# Mutating an antibody Fv against a Chloroflexota thioesterase

The target is a thioesterase from a Chloroflexota bacterium, possibly just one domain of it: MSVEVGMQTSWQKQVDAEMTADRWGNKGVMVLATPTLVGLLEGTAVRAIADHLEPGWATVGTHIDLRHLKATPVGDTLTLMAEVTAVDGRRVTFHVKAEDSTGVAGEGTHERVVIELARFLQRVGPTG

The starting Fv, with its heavy (H:) and light (L:) chains each numbered sequentially, is: VH: EVQLVQSGAEVKKPGESLKISCKGSGYTFTFYRMHWVRQAPGQRLEWMGSINTTTGTPAYNQKFKDRFVFSLDTSVSTAYLQISSLKAEDTAVYYCARDERGAMAYWGQGTTVTVSS VL: DIQMTQSPSSVSASVGDRVTITCSASQGEFNLLNWYQQKPGKAPKLLIYHASSLESGVPSRFSGSGSGTDFTLTISSLQPEDFATYYCQYQEGIPFTFGGGTKLEIK

Predicted complex (target, then binder):
């Protein structure tokens, strides 16, 4: 497996009503929810290195430190970005960022661990 | 080392056009939004707008939406500010600045533009 | 548009003095208030971001405080190299307005 510093990806997602704080129990707050943004940025980090993992290997998240810097309304488009900034054995560190039409909406760091999926699931599974 | 290097000073006449460049180095150019900031002689800093360097999509201060165009050439890690139909009041120093976490952490050296008849 | 009121417009002080500069925004929720120092003929330099976070390499005599719409930059013990103009800037909604500046002169 050849996960290296500088691996990166970006993609776009339009904010819809399912992505809002309202859907997280904060009734009537029709802007992008912080937990949704966290999930989108975690997924972006996964995308950034997916093609550099062998079949049967994956990553699991272990840390996220994110500032959600502004409210993004329904209908605006996010640019979601992740870049590998460090690799220490099987631990991979990312810089993650989201921008909307007016500027930076969120930015932070994320850590993931490369795992062999079958062995990992056997170790954590209730039947093992 | 992060560096932003701008094109040199310009002396122009009213009605002409110009294009200021801002070349970024020492970082992944397309990961960081680029701002443009103007400072007329003796005046405060004035935010003109910014550009998403991943998509090329600008966000303008409404004051500057008419004659000012932001653009990119990502193959050479460069942002551009184009000003058309120059007026005497466009005389200023123009800065590019790289965004980091909602702040302008790195600045170009500035490009002095003088518009005089 | 967010209006930024910065005061004083100028201040004259002695080396060793404590200097306080204030900045008020007409609206804002998220403390995205940044402070910049600009010396004559030079580009601005970021000092404080997000109201109170000290930028790397900035001396600890600089500090920022405040929340919502009212913010303060403090220099705890003024040094000769602190002669400059200081700007606040709120970066929550466009346009990202700068304050009018505070010119600090050392006696």
């Amino acid at each position: 497996m050849s996960v290296e510093v500088g691996m990166q990806t970006s993609w776009q997602k339009q904010v819809d009503a399912e992505m809002t704080a309202d859907r997280w129990g904060n009734k009537g707050v029709m802007v992008l929810a912080t937990p949704t943004l966290v999930g989108l940025l975690e997924g972006t980090a996964v995308r950034a290195i997916a093609d550099h993992l062998e079949p049967g290997w994956a990553t699991v998240g272990t840390h996220i430190d994110l500032r959600h810097l502004k409210a993004t309304p329904v209908g605006d488009t996010l640019t979601l970005m992740a870049e590998v900034t460090a690799v220490d054995g099987r631990r991979v560190t990312f810089h993650v960022k989201a921008e909307d039409s007016t500027g930076v909406a969120g930015e932070g760091t994320h850590e993931r661990v490369v795992i062999e999926l079958a062995r990992f699931l056997q170790r954590v599974g209730p039947t093992g | 080392e992060v560096q932003l290097v701008q094109s040199g000073a310009e002396v122009k006449k009213p009605g002409e056009s110009l294009k200021i460049s801002c070349k970024g180095s020492g970082y992944t150019f397309t990961f960081y939004r680029m701002h443009w900031v103007r400072q007329a002689p003796g005046q405060r800093l004035e935010w003109m707008g910014s550009i998403n360097t991943t998509t090329g999509t600008p966000a303008y201060n409404q004051k500057f939406k008419d004659r000012f165009v932001f653009s990119l050439d990502t193959s050479v890690s460069t942002a551009y500010l184009q000003i058309s139909s120059l007026k005497a009041e466009d005389t200023a120093v123009y800065y590019c600045a790289r965004d980091e976490r909602g702040a302008m952490a790195y600045w170009g050296q500035g490009t002095t533009v003088t518009v005089s008849s | 548009d967010i209006q930024m009121t910065q005061s004083p417009s100028s201040v004259s002080a002695s080396v060793g003095d404590r200097v306080t500069i204030t900045c008020s925004a007409s609206q804002g929720e998220f403390n995205l208030l940044n402070w910049y120092q600009q010396k004559p003929g030079k580009a601005p330099k970021l000092l404080i971001y997000h109201a109170s976070s000290l930028e790397s390499g900035v001396p600890s005599r600089f500090s920022g405080s405040g929340s919502g719409t009212d913010f303060t930059l403090t220099i705890s013990s003024l040094q000769p190299e602190d002669f400059a103009t200081y700007y606040c800037q709120y970066q929550e909604g466009i346009p990202f307005t700068f304050g009018g500046g505070t010119k600090l002169e050392i006696k």

All structures and outcomes here are computed predictions, untested by experiment.

## 1. Does H:Thr28 to Lys leave predicted affinity intact?

No, it drops sharply, and the starting design stays. H:Thr28, in CDR-H1, hydrogen bonds to target Glu83. Lysine might seem a natural partner for that acid, but the variant cannot be placed reliably on the target. The site may need a short hydrogen bond donor.

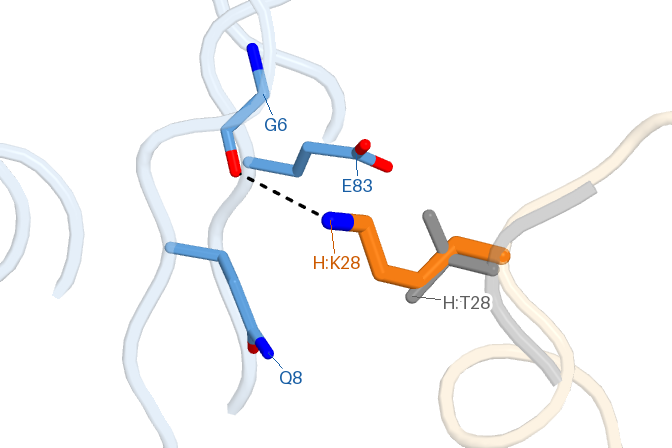
H:Thr28 to Lys, with the old side chain in gray, the new one in orange, and target Gly6, Gln8 and Glu83 in blue. Only one of the repeated predictions is pictured each time, with dashes for its possible hydrogen bonds; the text counts only contacts that most of the models share.

## 2. With H:Tyr32 to Trp and L:Leu32 to Thr, is the Fv expected to hold on as well?

Yes, and even better, so both mutations carry forward. In CDR-H1, tryptophan gives up tyrosine's hydrogen bond to target His95 but still rests against it. In CDR-L1, the smaller threonine keeps leucine's contact with target Leu69.

Nearby, L:Phe30 and L:His50 now reach target Leu69, and L:His50 also meets target Arg67. A trimmer side chain may let these neighbors settle closer, though neither mutation can be credited alone.

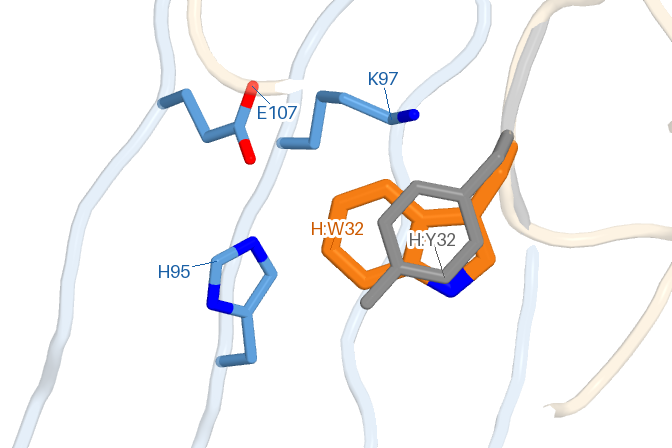
H:Tyr32 to Trp beside target His95, Lys97 and Glu107.

## 3. Does H:Arg101 to Phe sacrifice predicted binding strength?

No, strength is roughly preserved, but without a gain arginine stays. Both versions of this CDR-H3 residue lie against target Glu107 and make a backbone hydrogen bond to it. The ring adds contacts with target His95 and Gly108, while L:His50 loses target Arg67. These changes may offset each other.

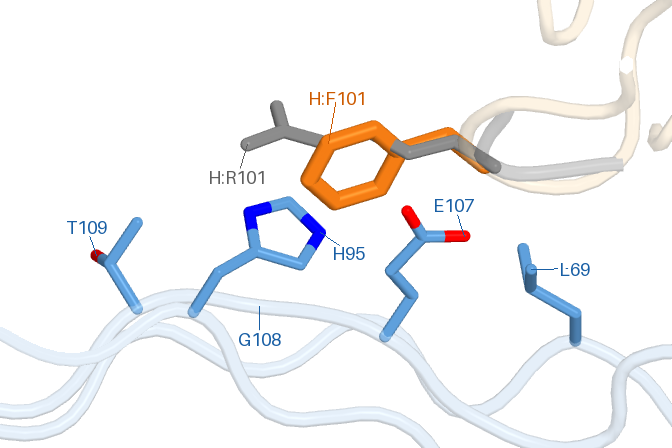
H:Arg101 to Phe near target His95, Glu107 and Gly108.

## 4. How does H:Asn52 to Phe stack up against the best design so far?

It falls far behind in predicted binding and is dropped. H:Asn52, in CDR-H2, hydrogen bonds to target Thr79. Phenylalanine touches target Thr79, Met81 and Glu99 but cannot make that bond, and H:Thr54 loses its own contact with target Thr79. The bulky ring probably disrupts a close polar fit.

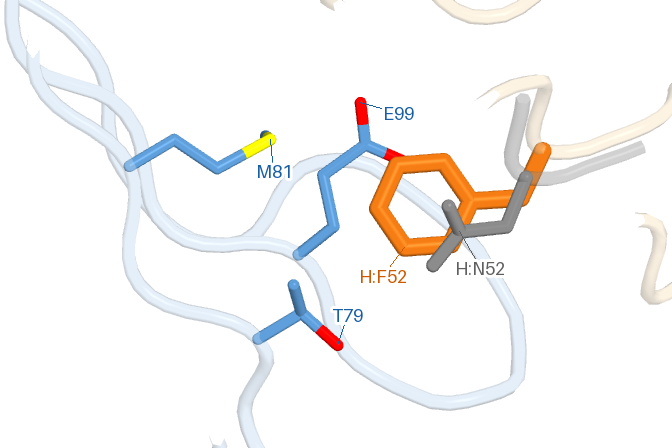
H:Asn52 to Phe with target Thr79, Met81 and Glu99.

## 5. Does modelled affinity survive L:Thr32 to Asn?

Yes, it is about unchanged, and threonine is kept. Threonine sits against target Leu69, whereas asparagine only grazes it. Close packing from this particular CDR-L1 side chain therefore seems to matter little.

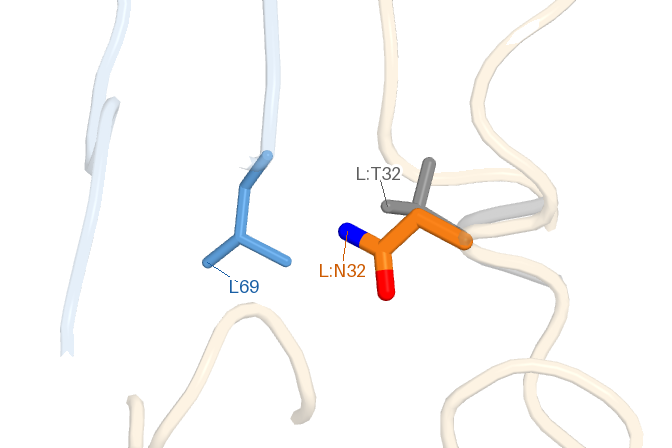
L:Thr32 to Asn next to target Leu69.

## 6. Does the H:Arg101 to Tyr variant still hold the target as well?

Yes, it is predicted to hold better, and it becomes the best design so far. Tyrosine keeps arginine's packing and backbone hydrogen bond at target Glu107 and adds target Arg67, His95 and Gly108. L:His50 again loses target Arg67.

Phenylalanine brought no gain here, which points to the hydroxyl. A ring with a polar tip may suit this patch of charged and polar residues, although no hydrogen bond from the hydroxyl is seen.

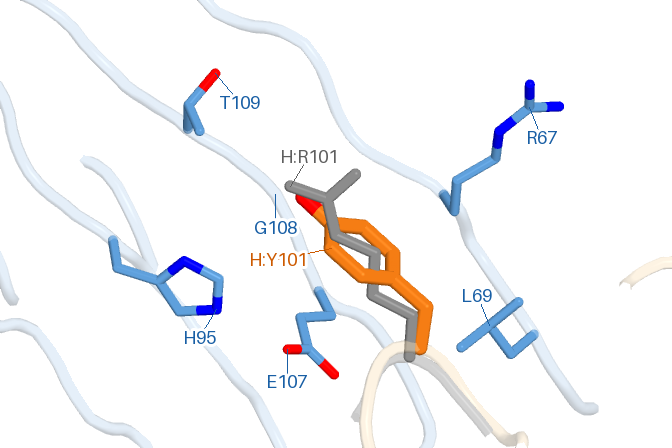
H:Arg101 to Tyr among target Arg67, His95, Glu107 and Gly108.

## 7. Does H:Thr54 to Val cost any binding strength?

No, computed strength improves, and valine carries forward. In CDR-H2, threonine contacts target Thr79, while valine also reaches target Ser10 and Met81. Replacing a hydroxyl with a methyl preserves the branched shape and plausibly gives the methionine a more agreeable, nonpolar neighbor.

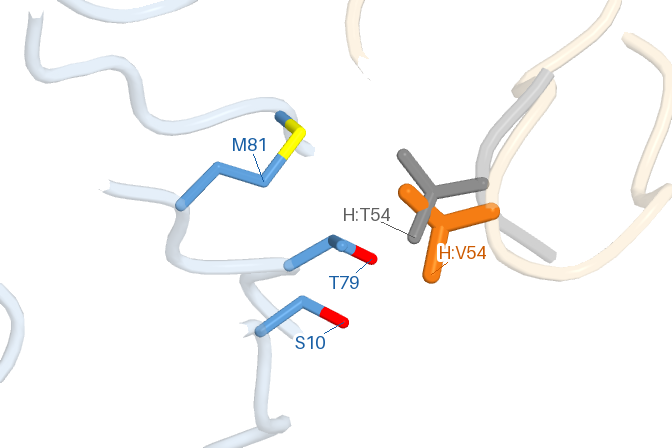
H:Thr54 to Val with target Ser10, Thr79 and Met81.

## 8. How does H:Thr28 to His plus H:Tyr101 to Ile compare with the best design so far?

The pair is far behind in predicted binding, and neither is kept. Histidine retains the hydrogen bond to target Glu83, adds one to target Gln8 and touches target Gly6. Isoleucine keeps the backbone bond to target Glu107 but trades target His95 and Gly108 for Arg67 and Leu69. Losing the aromatic ring may be the cost, but histidine could share the blame despite its extra contacts.

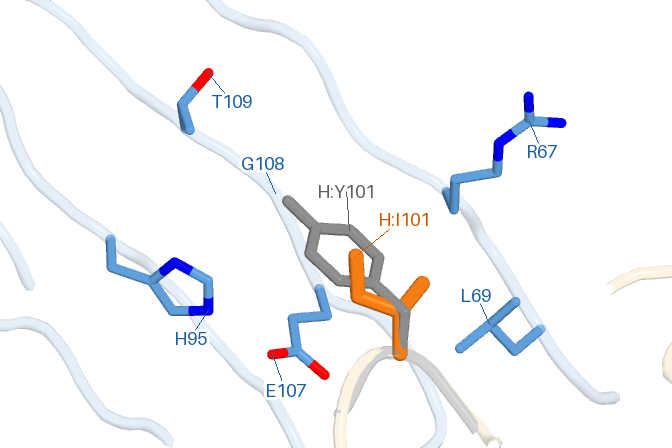
H:Tyr101 to Ile near target Arg67, Leu69, His95 and Glu107.

## 9. Do H:Val54 to Ser and L:Phe30 to Glu leave predicted affinity intact?

No, it falls steeply, and both are discarded. H:Val54 covers target Ser10, Thr79 and Met81, while L:Phe30, in CDR-L1, lies along the target loop of Leu69, Lys70 and Ala71. Both mutations replace nonpolar surface with groups that prefer water, which likely undermines packing. With no dependable model of the new complex, the details remain unclear.

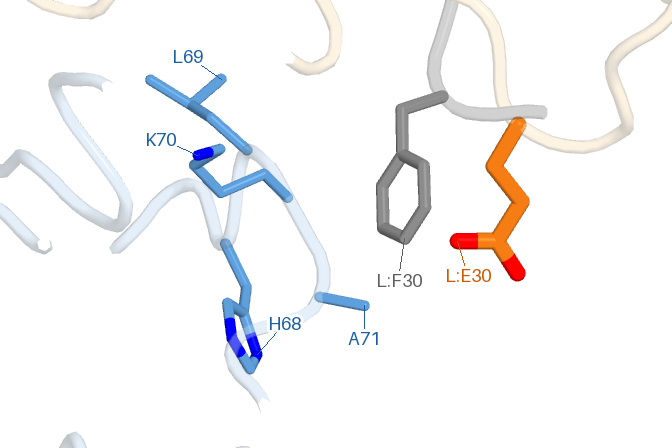
L:Phe30 to Glu, laid onto the earlier design's pose, beside target Leu69, Lys70 and Ala71.

## 10. Is the H:Thr53 to Pro variant expected to grip as well as before?

Yes, about as well, so threonine stays. This CDR-H2 threonine has no consistent contact with the target. Proline just brushes target Met81 and Glu99, and H:Phe31 picks up target Val96. The position's marginal role may explain why it accepts such a rigid residue.

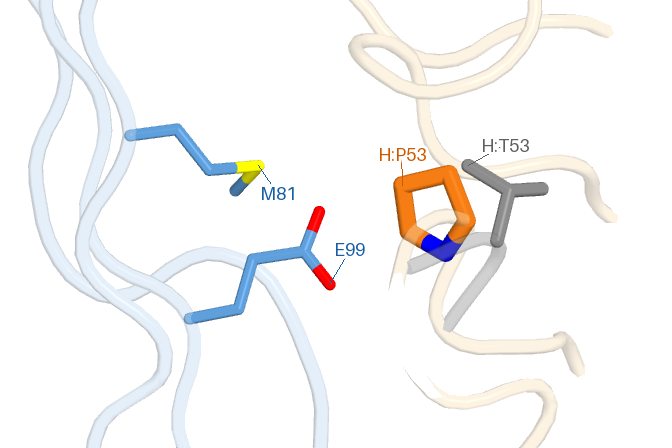
H:Thr53 to Pro near target Met81 and Glu99.

## 11. Do L:Phe30 to Asn and L:Thr32 to Asp sacrifice binding strength?

Yes, the predicted loss is large, and neither is kept. Asparagine loses phenylalanine's hold on target Leu69, Lys70 and Ala71, and aspartate only skims the leucine that threonine rested against. A similarly faint contact was harmless in trial 5, so the missing ring is the likelier cause, though a new charge beside leucine could hurt too.

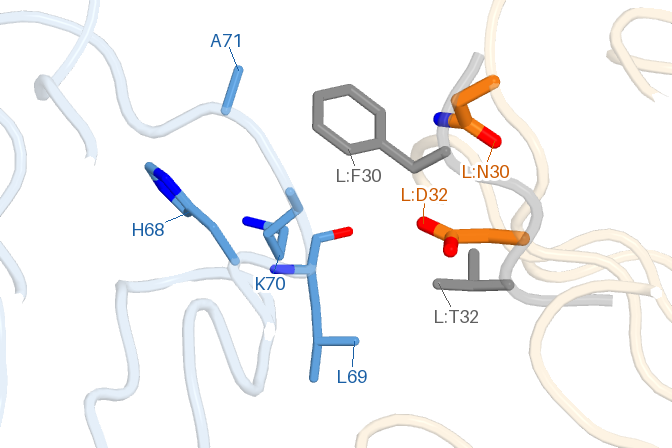
L:Phe30 to Asn and L:Thr32 to Asp with target His68, Leu69, Lys70 and Ala71.

## 12. Where does H:Glu100 to His with H:Tyr101 to Phe stand against the best design so far?

It stands far behind in modelled binding and is set aside. In CDR-H3, H:Glu100 only grazes target Glu107, and histidine makes similarly light contact with target His95 and Glu107. Phenylalanine keeps tyrosine's contacts, backbone bond included, and also touches target Arg67.

The contacts do not explain the drop. Trials 3 and 6 suggest that the hydroxyl matters, but its loss cannot be separated from the histidine's effect.

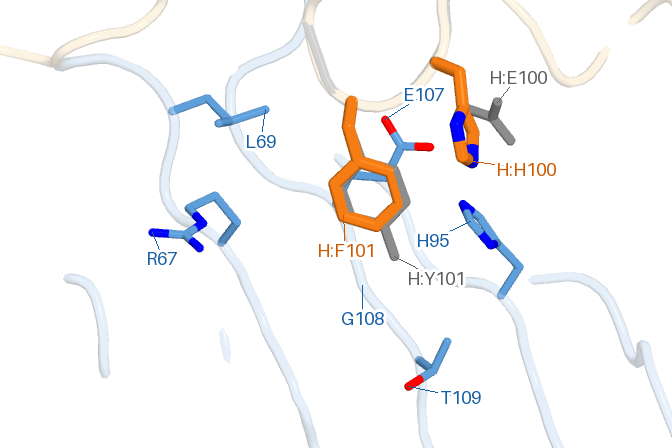
H:Glu100 to His and H:Tyr101 to Phe near target Arg67, His95 and Glu107.

## 13. Is computed affinity intact after H:Phe31 to Tyr and H:Thr55 to Leu?

No, it drops heavily, and the pair is rejected. H:Phe31, in CDR-H1, nestles against target Met81, Ala82, Glu83, His95 and Lys97, with a backbone hydrogen bond to that lysine. H:Thr55, in CDR-H2, lightly touches target Gln12 and Thr79.

In the variant, the Fv shifts and neither new residue finds a steady partner. H:Asn52 also loses its bond to target Thr79, H:Tyr101 leaves target His95, and L:Thr32 leaves target Leu69.

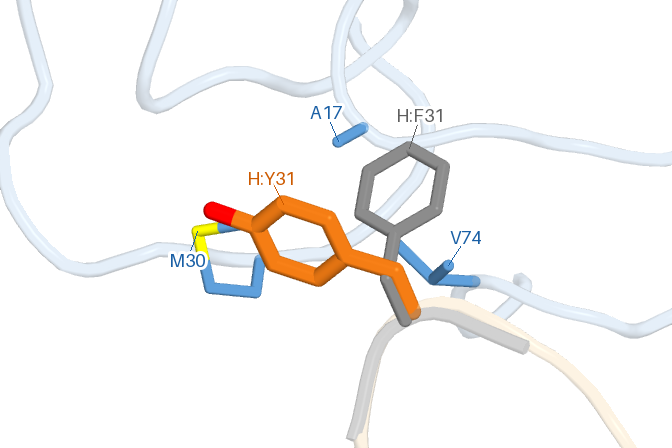
H:Phe31 to Tyr, with the old binder laid onto the new pose, and target Ala17, Met30 and Val74.

## 14. With H:Phe31 to Tyr alone, does the Fv hold on as well?

No, it is predicted to hold far less well, and phenylalanine stays. The snug fit across the target's strands gives way to an uncertain binding arrangement, so this mutation could account for trial 13 by itself. The site may have no room for a hydroxyl, or no partner to compensate for burying it.

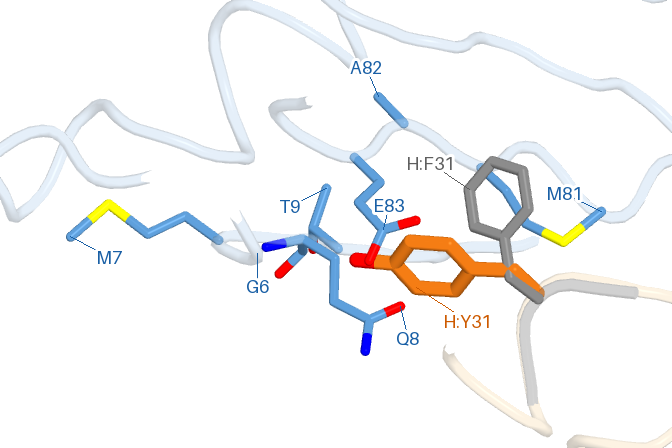
H:Phe31 to Tyr, laid onto the earlier design's pose, near target Gln8, Met81, Ala82 and Glu83.

## 15. Do H:Phe31 to Trp and H:Tyr101 to Asn give up predicted strength?

Yes, a great deal, and neither carries forward. Tryptophan keeps phenylalanine's contacts and adds target Val96, but H:Thr28 loses its hydrogen bond to target Glu83. Asparagine holds target Glu107 while losing target His95 and Gly108. Crowding in CDR-H1, thinner packing in CDR-H3, or both could be responsible.

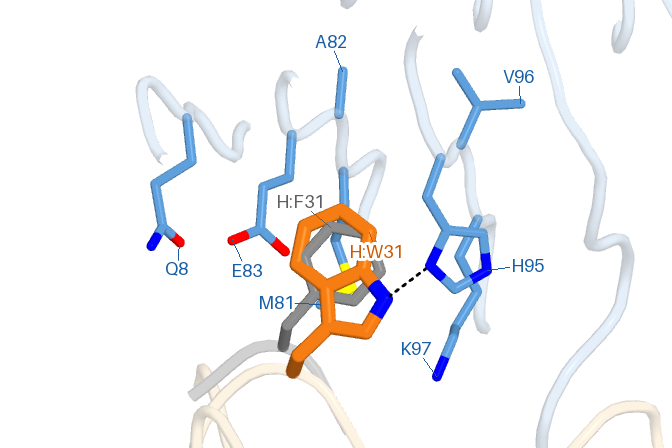
H:Phe31 to Trp among target Met81, Glu83, His95, Val96 and Lys97.

## 16. How does H:Phe31 to Asn measure up to the best design so far?

It is far behind in expected binding, so phenylalanine remains. No trustworthy bound structure emerges. A small polar amide probably cannot replace the broad nonpolar face that phenylalanine presents to target Met81, His95 and their neighbors.

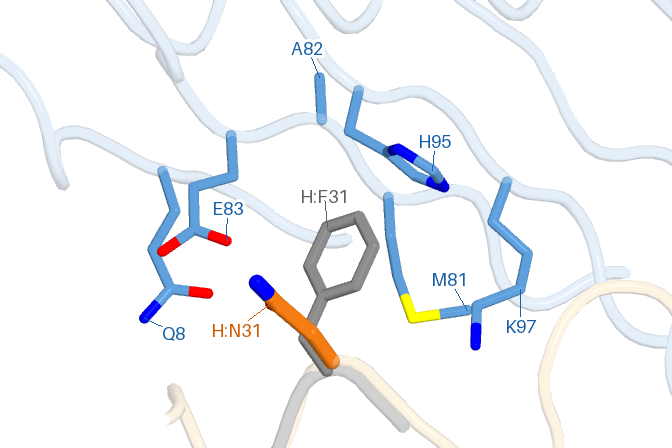
H:Phe31 to Asn, laid onto the earlier design's pose, with target Met81, Glu83, His95 and Lys97.

## The best design and what the target wants

The overall best design comes from trial 7 and is predicted to bind far better than the start, with a confidently modelled interface. It carries H:Tyr32 to Trp, H:Thr54 to Val, H:Arg101 to Tyr and L:Leu32 to Thr.

Its sequence is: VH: EVQLVQSGAEVKKPGESLKISCKGSGYTFTFWRMHWVRQAPGQRLEWMGSINTVTGTPAYNQKFKDRFVFSLDTSVSTAYLQISSLKAEDTAVYYCARDEYGAMAYWGQGTTVTVSS VL: DIQMTQSPSSVSASVGDRVTITCSASQGEFNTLNWYQQKPGKAPKLLIYHASSLESGVPSRFSGSGSGTDFTLTISSLQPEDFATYYCQYQEGIPFTFGGGTKLEIK

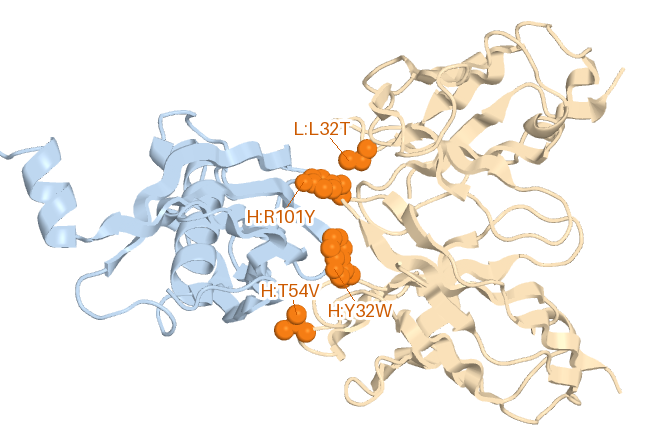
The final complex, with the target in pale blue, the binder in pale orange and the mutated side chains as orange spheres.

The predictions favor closely fitted aromatic rings on the target's strands. H:31 wants phenylalanine against target Met81, His95 and Lys97, while H:101 does best with tyrosine against target His95, Glu107 and Gly108. The same hydroxyl that hurts at the first site helps at the second.

Around those rings, they favor short hydrogen bonding residues, H:Thr28 for target Glu83 and H:Asn52 for target Thr79, and a compact nonpolar valine at H:54. H:Trp32 and L:Thr32 help as a pair. A ring at L:30 appears valuable on the target's Leu69 loop, though it was only changed alongside other mutations. The salt bridge from H:Arg33 to target Glu99 and the contact between L:Ile94 and target Thr102 persist but were never probed.

There is some freedom at H:53 and L:32. Elsewhere, the predictions argue against lysine at H:28, a bulky ring at H:52 and polar groups at H:31. Extra contacts alone are a poor guide, since several variants gain them and still fall far behind in predicted binding.